# A helical minibinder against a Hanrivervirus homing endonuclease

This site mixes oily and polar chemistry at close quarters. Isoleucines and aromatic rings lie beside acidic side chains and exposed loop backbone, so a binder has to cover the greasy parts without stranding the polar groups. The target is a homing endonuclease, or possibly one domain of it, from an unclassified Hanrivervirus.

Target sequence: MCNCKISSEILLSQLRYDDGILYWKEWRKGRKRSLEAGTVNSKGYVKLTVEGVQIYAHRVVWIMHNGDIPQGMEIDHINHDRTDNRIENLRLVTRSINGRNLSMRSNNTIGHIGIIWYENRGKYKVNVKVDGRLIYGGWHTCIESAISAIDRLLIEHGFHENHGKEKSHDQD

Starting binder: QSIDEPNFMILALQLYIPAREEYRKAVEKRGLKMSTLEFMKQLMSEVKKEWDASKDKSSENLQKIFERVYKKRLAEQ

Modelled complex:
Amino acid sequence: MCNCKISSEILLSQLRYDDGILYWKEWRKGRKRSLEAGTVNSKGYVKLTVEGVQIYAHRVVWIMHNGDIPQGMEIDHINHDRTDNRIENLRLVTRSINGRNLSMRSNNTIGHIGIIWYENRGKYKVNVKVDGRLIYGGWHTCIESAISAIDRLLIEHGFHENHGKEKSHDQD
Amino acid sequence: QSIDEPNFMILALQLYIPAREEYRKAVEKRGLKMSTLEFMKQLMSEVKKEWDASKDKSSENLQKIFERVYKKRLAEQ
Repeated sequence: MCNCKISSEILLSQLRYDDGILYWKEWRKGRKRSLEAGTVNSKGYVKLTVEGVQIYAHRVVWIMHNGDIPQGMEIDHINHDRTDNRIENLRLVTRSINGRNLSMRSNNTIGHIGIIWYENRGKYKVNVKVDGRLIYGGWHTCIESAISAIDRLLIEHGFHENHGKEKSHDQD
Repeated sequence: QSIDEPNFMILALQLYIPAREEYRKAVEKRGLKMSTLEFMKQLMSEVKKEWDASKDKSSENLQKIFERVYKKRLAEQ
């Protein structure tokens, strides 16, 4: 599994996606009558076999929507529910995001940015997670628009804004 | 075709909150003049410029670029 790659073309030829659930496009012996693809493993992940390769459903869903998962990256569930494979609940994360030179806290004050690229729309869907709540950040076509929306949501939810030293001293 | 632009957005924004909070604290502690939002916009713009010019599109390289540009721009404040 580790070095095997399944292209989005192969996945799209065999599967369809509907609101977090994968379905086989065609029935065959050994598949559920509902065509629902995948079974929950002992660790709580949904897994399936495509062209003889075992793969997690959250990875399949991501690849079908966004293409290849870049080397060194993983797909994570934003709400920590391993069976909730809706594309808006998936995010691309670095394998070693903890332990970078930048400061991070893993408590109630930590925020996370979820972002999903929709190829068919040419847009990013943005969410911000603060204090365990997922807050909708809108659709964006460029990084500047996304940054502005993210920063506004952060301020609204407890991440203070600094306007710089001069503005911080201004009482008006 | 490569998905370099969506990958930049996804990867760089994962680093946004930690960097923003570190800079905000530096403004408070050191009295830096540039606002947190302005600093972050300029940072992301320069990181994207270097990412676009780079042949190495790995997440490891993006993080190195991000960290180097962040430290450089912070030192310029």

Every structure and outcome here comes from computational prediction, and no binding has been measured. The binder has 77 residues in three helices, and its first helix makes most of the contacts. Each candidate carries one or more edits to the parent, meaning the best design so far.

## The first helix and its neighbors

Where does a candidate with Y16→F and K41→Y stand relative to the parent? Behind it in predicted binding. The binder's Y16 rests against the target's I113, I147 and I150 and hydrogen-bonds to D151, while its K41 hydrogen-bonds to the target's S148. Phenylalanine keeps the ring but drops the hydroxyl, and tyrosine replaces a flexible amine with a bulky ring. Either could matter, and the candidate has no reliable placement from which to judge.

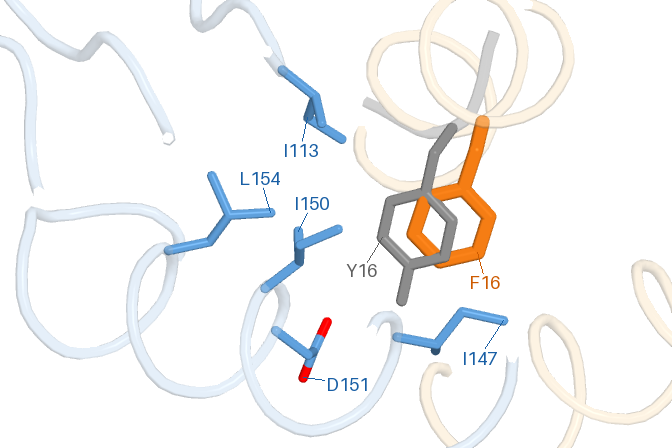
Y16→F overlaid on the parent's pose near the target's I113, I147, I150 and D151, with the old side chain gray, the new one orange and target residues blue. The close-ups each come from a single predicted structure, whose polar contacts are dashed; the text goes by what most predictions agree on, which may be fewer bonds.

What would you expect from E5→M, P6→F, Y16→D and S35→H together? Weaker binding, the model suggests. In the parent, E5 makes a backbone hydrogen bond to the target's Y124, P6 leans on its W117, and S35 only grazes its N162. Aspartate at 16 would bring negative charge toward the target's isoleucines and acidic D151. That looks unfavorable, but the edits are not separated and the docking is uncertain.

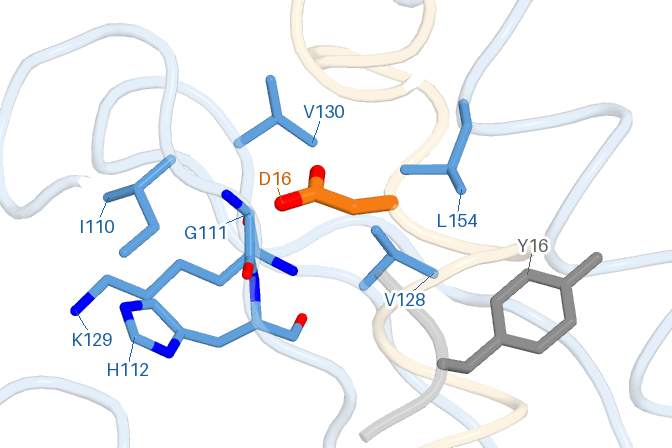
Y16→D overlaid on the parent's pose, with the target's I110, H112, V128 and K129.

Does M9→K reduce binding? Yes, according to the prediction. The binder's M9 nestles among the target's Y124, C142 and I143, and with lysine no convincing complex emerges. The two side chains are similar in length, so the likely problem is burying a charge in a hydrophobic patch.

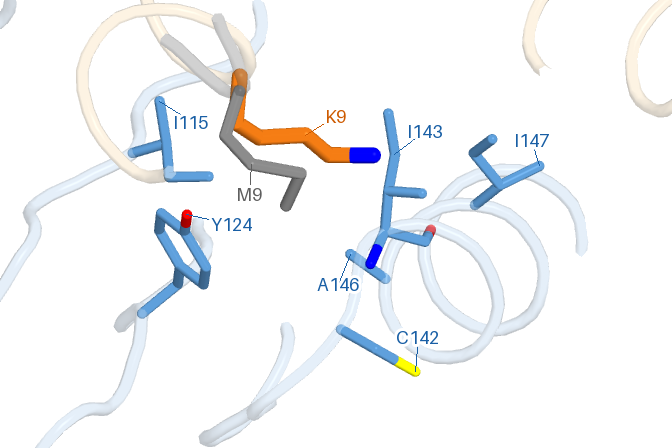
M9→K overlaid on the parent's pose, among the target's Y124, C142 and I143.

## Around the target's D151

How does L37→R compare with the parent? About level in predicted binding, so it is not kept. The leucine, on the binder's second helix, touches the target's D151, whereas arginine forms a salt bridge with E161. Other contacts come and go, including the loss of the binder's K41 hydrogen bond to the target's S148. An exposed ion pair competes with water, which may explain the lack of gain.

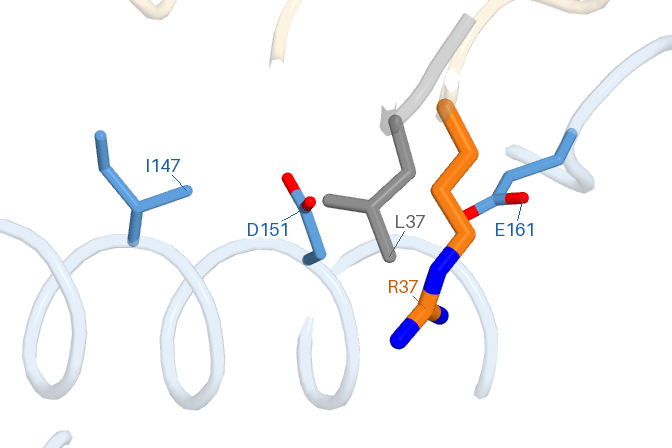
L37→R with the target's I147, D151 and E161.

What should follow from R20→Y? Probably weaker binding. The binder's R20 lies along the target's L154 and forms a salt bridge with D151. Tyrosine offers hydrophobic surface but no charge, and the candidate finds no dependable orientation. This suggests that arginine suits the spot by serving both the leucine and the acid.

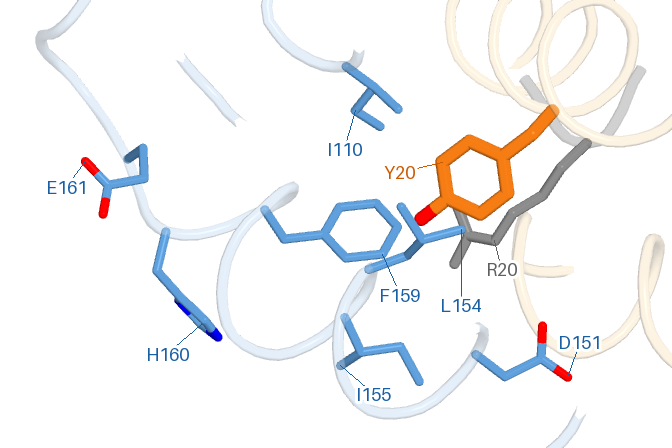
R20→Y near the target's D151, L154 and F159.

## The hydrophobic strands and the target's I143

Does M9→L with A19→E weaken binding? Yes, in the model. Leucine stays hydrophobic but is shorter and branched, so it may fit the target's Y124, C142 and I143 less well than methionine. Glutamate adds charge where the binder's A19 just brushes the target's L102. With the candidate's position unresolved, neither edit can be singled out.

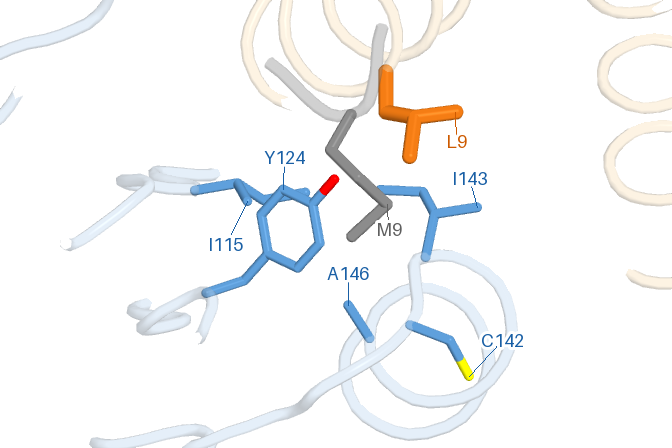
M9→L among the target's Y124, C142 and I143.

Where does Q14→M stand? Roughly level with the parent in predicted binding, and it is set aside. Glutamine hydrogen-bonds to the backbone of the target's I113, while methionine contacts L92 instead. With small gains and losses elsewhere, this looks like an even trade of polar contact for nonpolar.

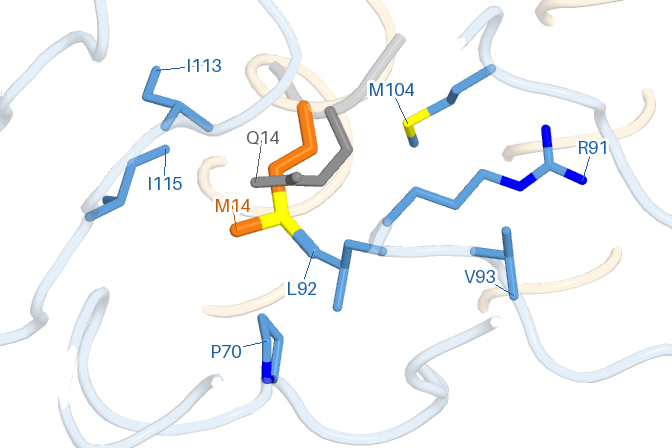
Q14→M near the target's L92 and I113.

What would you expect from M9→L with E28→M? Weaker binding is likely. The binder's E28 only skims the target's N162, whereas M9 is well surrounded, and the model cannot place this candidate with confidence. Both leucine candidates fall behind, which casts suspicion on that edit, though it is never tried alone.

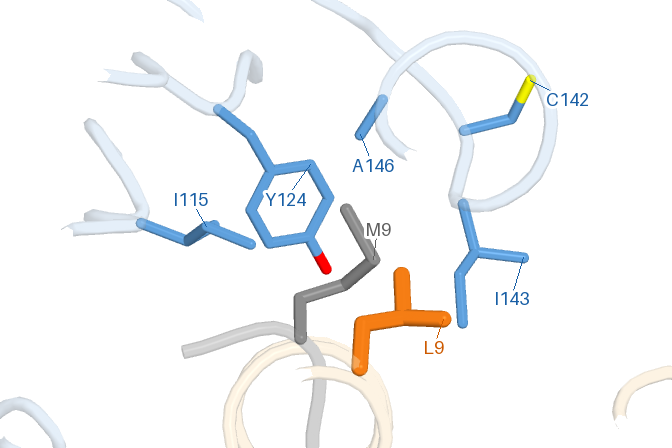
M9→L beside the target's I115, Y124 and I143.

Do M9→F and K33→F reduce binding? No, they are predicted to increase it, and this candidate becomes the parent. The binder's F9 keeps methionine's partners and adds the target's I115 and A146, plausibly because a broad ring fills the patch better. Its F33 meets the target's K165, where lysine had no lasting contact, so either edit may contribute. The gain comes even though the binder's Y16 loses its hydrogen bond to the target's D151.

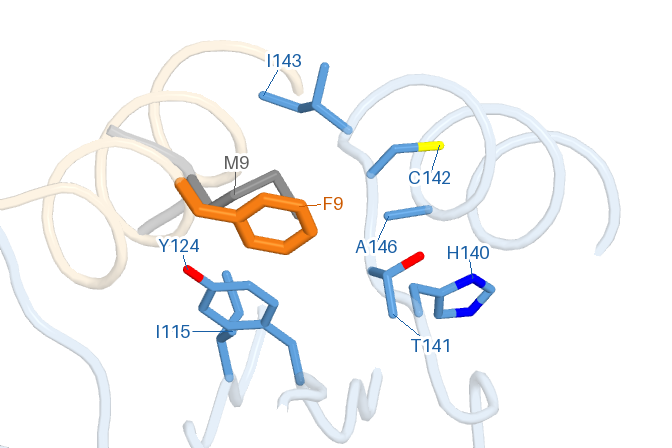
M9→F among the target's I115, Y124, C142, I143 and A146.

How does Q1→P with I10→L compare? It falls far behind in predicted binding, with no trustworthy docking. The parent's Q1 touches the target's Q71, and its I10 sits against the target's W62 and I115. Leucine has isoleucine's size but branches farther out, so shape may matter here, although the proline could also be responsible.

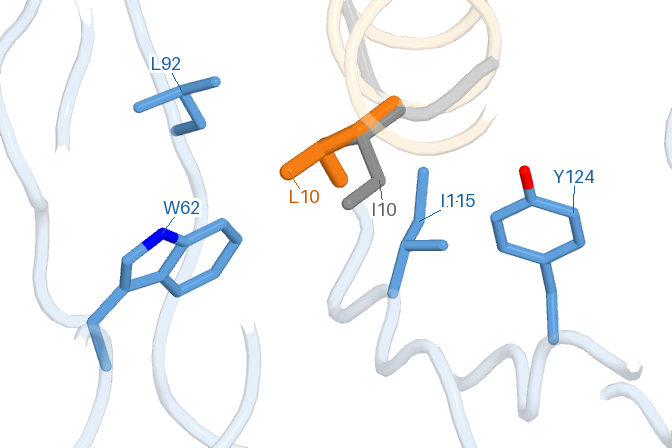
I10→L overlaid on the parent's pose, near the target's W62, L92 and I115.

## The binder's third helix and amino end

What might F66→V do? It is expected to weaken binding. The binder's F66 touches the target's L102 in the starting design but has no stable partner in this parent, so contacts do not explain the result. The ring may help support the binder's own fold.

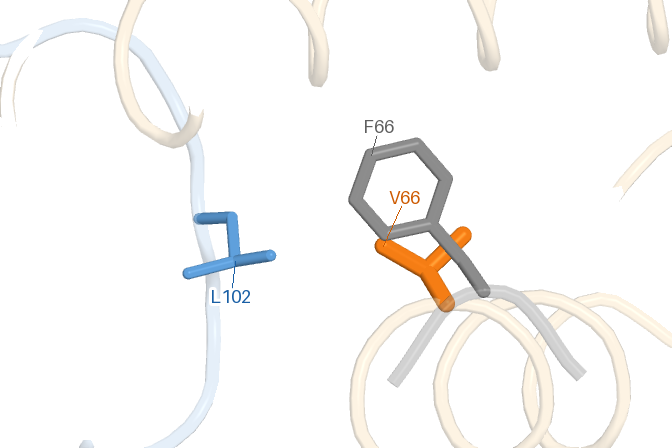
F66→V with the target's L102.

Does P6→R reduce binding? No, the model has it increasing, and the edit is carried forward. Arginine keeps proline's contacts with the target's W117 and Y124 and adds a salt bridge to E119. Its long stem and flat, charged tip plausibly suit aromatic rings bordered by an acid. The gain comes despite the binder's E5 losing its backbone hydrogen bond to the target's Y124.

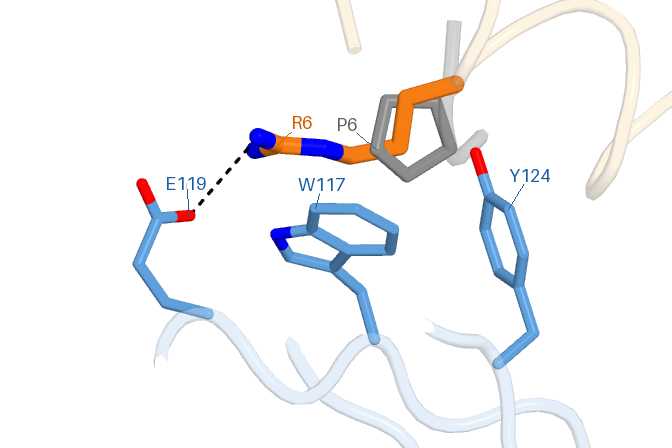
P6→R with the target's W117, E119 and Y124.

Where does I10→V with I17→R stand? Far behind the parent in predicted binding, with its placement in doubt. Valine trims the side chain that meets the target's L92 and I115. Arginine puts bulk and charge where the binder's I17 fits against the target's G111, I113 and I150. Both edits could disturb the hydrophobic center.

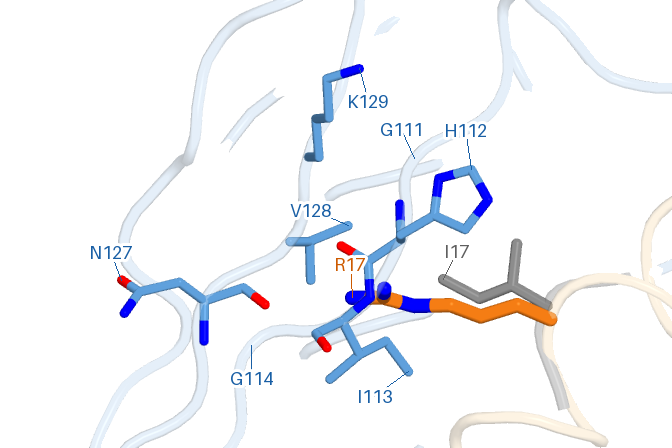
I17→R overlaid on the parent's pose, near the target's G111, H112 and I113.

What would you expect from F8→Y? Stronger binding, probably, and this becomes the parent. Either ring contacts the target's I143, and the hydroxyl has no evident partner. The binder's N7 and L13 gain contacts with the target's P70 and A146, respectively, so the benefit may come from a small change in seating.

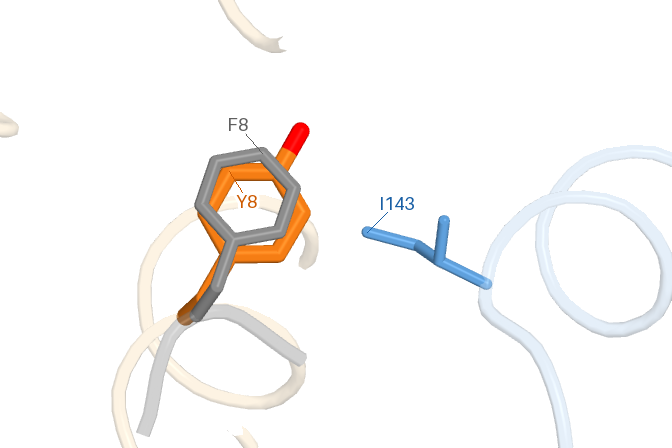
F8→Y beside the target's I143.

Do I3→V, N7→R, A12→G and M34→K together reduce binding? No, predicted binding rises, and all four are kept. None makes a substantial new contact. Position 3 stays clear of the target, R7 trades asparagine's contact with the target's P70 for a glancing one with D68, and positions 12 and 34 still only graze its I143 and G164. The binder shifts, however, bringing F9 against the target's V126 and H140 while I10 leaves W62 and L92. That reseating may explain the gain, but no single edit can take the credit.

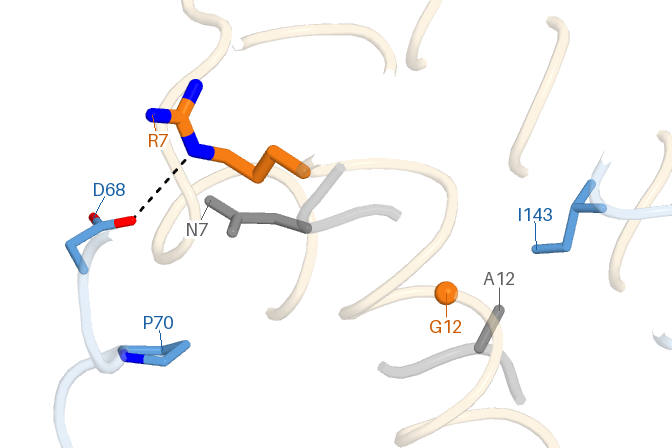
N7→R and A12→G with the target's D68, P70 and I143.

## The binder's loop and helical faces

How does G31→N compare with the parent? Far behind in predicted binding, with no well-defined complex. The binder's G31 hardly meets the target's K165, but the adjacent L32 forms a backbone hydrogen bond with it. Glycine may allow a turn or close approach that asparagine hinders.

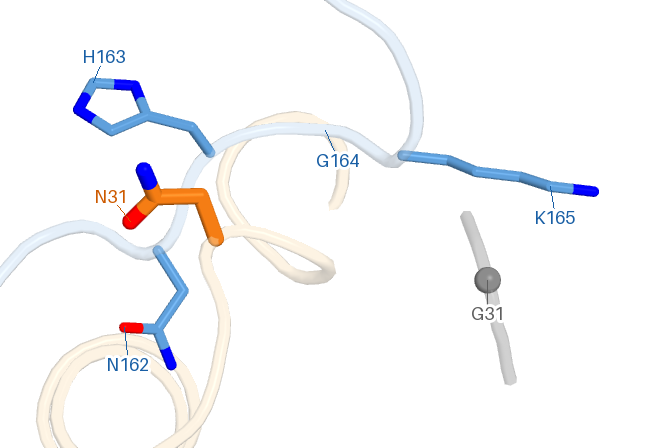
G31→N overlaid on the parent's pose, beside the target's N162, H163, G164 and K165.

What should follow from F66→M? Much weaker binding, the model indicates. The binder's F66 again has no persistent target contact to account for this. Since neither valine nor methionine substitutes for it, an internal role for the ring is a reasonable inference.

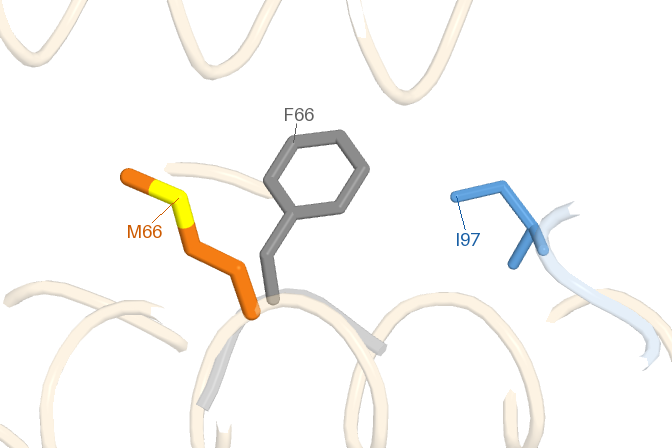
F66→M overlaid on the parent's pose, with the target's I97.

Do I10→L, Q14→F, R24→L and L32→E weaken binding? Yes, greatly, in the prediction, and the binder's orientation becomes uncertain. In the parent, I10 meets the target's N66, I115 and Y124, and Q14 meets its W62. The binder's R24 lies against the target's F159 and hydrogen-bonds to N162, while its L32 bonds to the target's K165 backbone. Bulk, shape and charge all change at once, so the cause stays open.

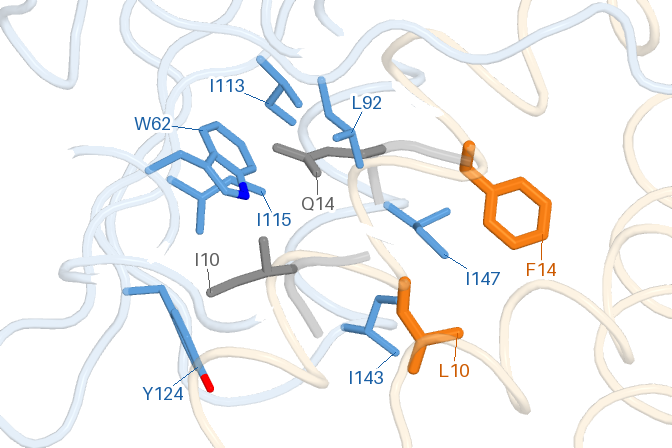
Q14→F and I10→L overlaid on the parent's pose, near the target's W62, L92, I115 and Y124.

## What this target wants

The best design carries I3→V, P6→R, N7→R, F8→Y, M9→F, A12→G, K33→F and M34→K. Its interface is modelled with confidence, and its predicted binding is far better than the starting design's.

Final binder: QSVDERRYFILGLQLYIPAREEYRKAVEKRGLFKSTLEFMKQLMSEVKKEWDASKDKSSENLQKIFERVYKKRLAEQ

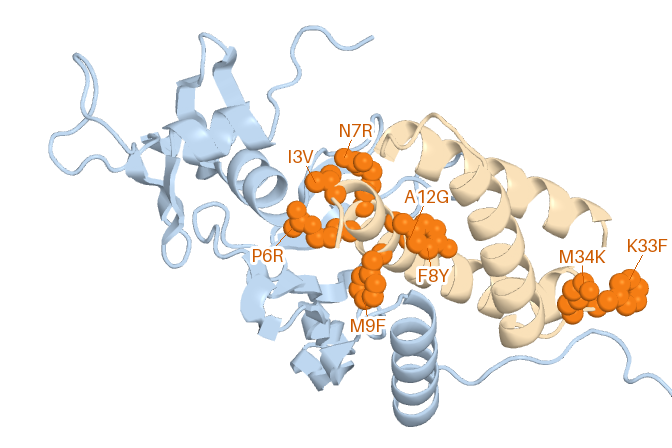
The whole final complex, with the target pale blue, the binder pale orange and side chains that differ from the start as orange spheres.

The predictions favor a hydrophobic stripe along the binder's first helix. Phenylalanine at 9 occupies the patch around the target's I115, Y124 and I143, with tyrosine at 8 alongside. The binder's I10, L13, Y16 and I17 continue the stripe across the target's I113, I115, I147 and I150.

At the margins, they favor arginine: at 6 against the target's W117 and Y124, and at 20 paired with its D151. The E119 salt bridge does not persist in the final model. The binder's R24, L32, T36 and L37 hydrogen-bond to the target's loop from E161 to K165. Positions 14 and 37 each tolerate the single edit tried there.

The predictions argue against lysine at 9, tyrosine at 20, and replacing the binder's G31 or F66, even though those two make little or no target contact. Every candidate altering I10 or Y16 also falls behind, though always alongside other edits, so both are best left in place.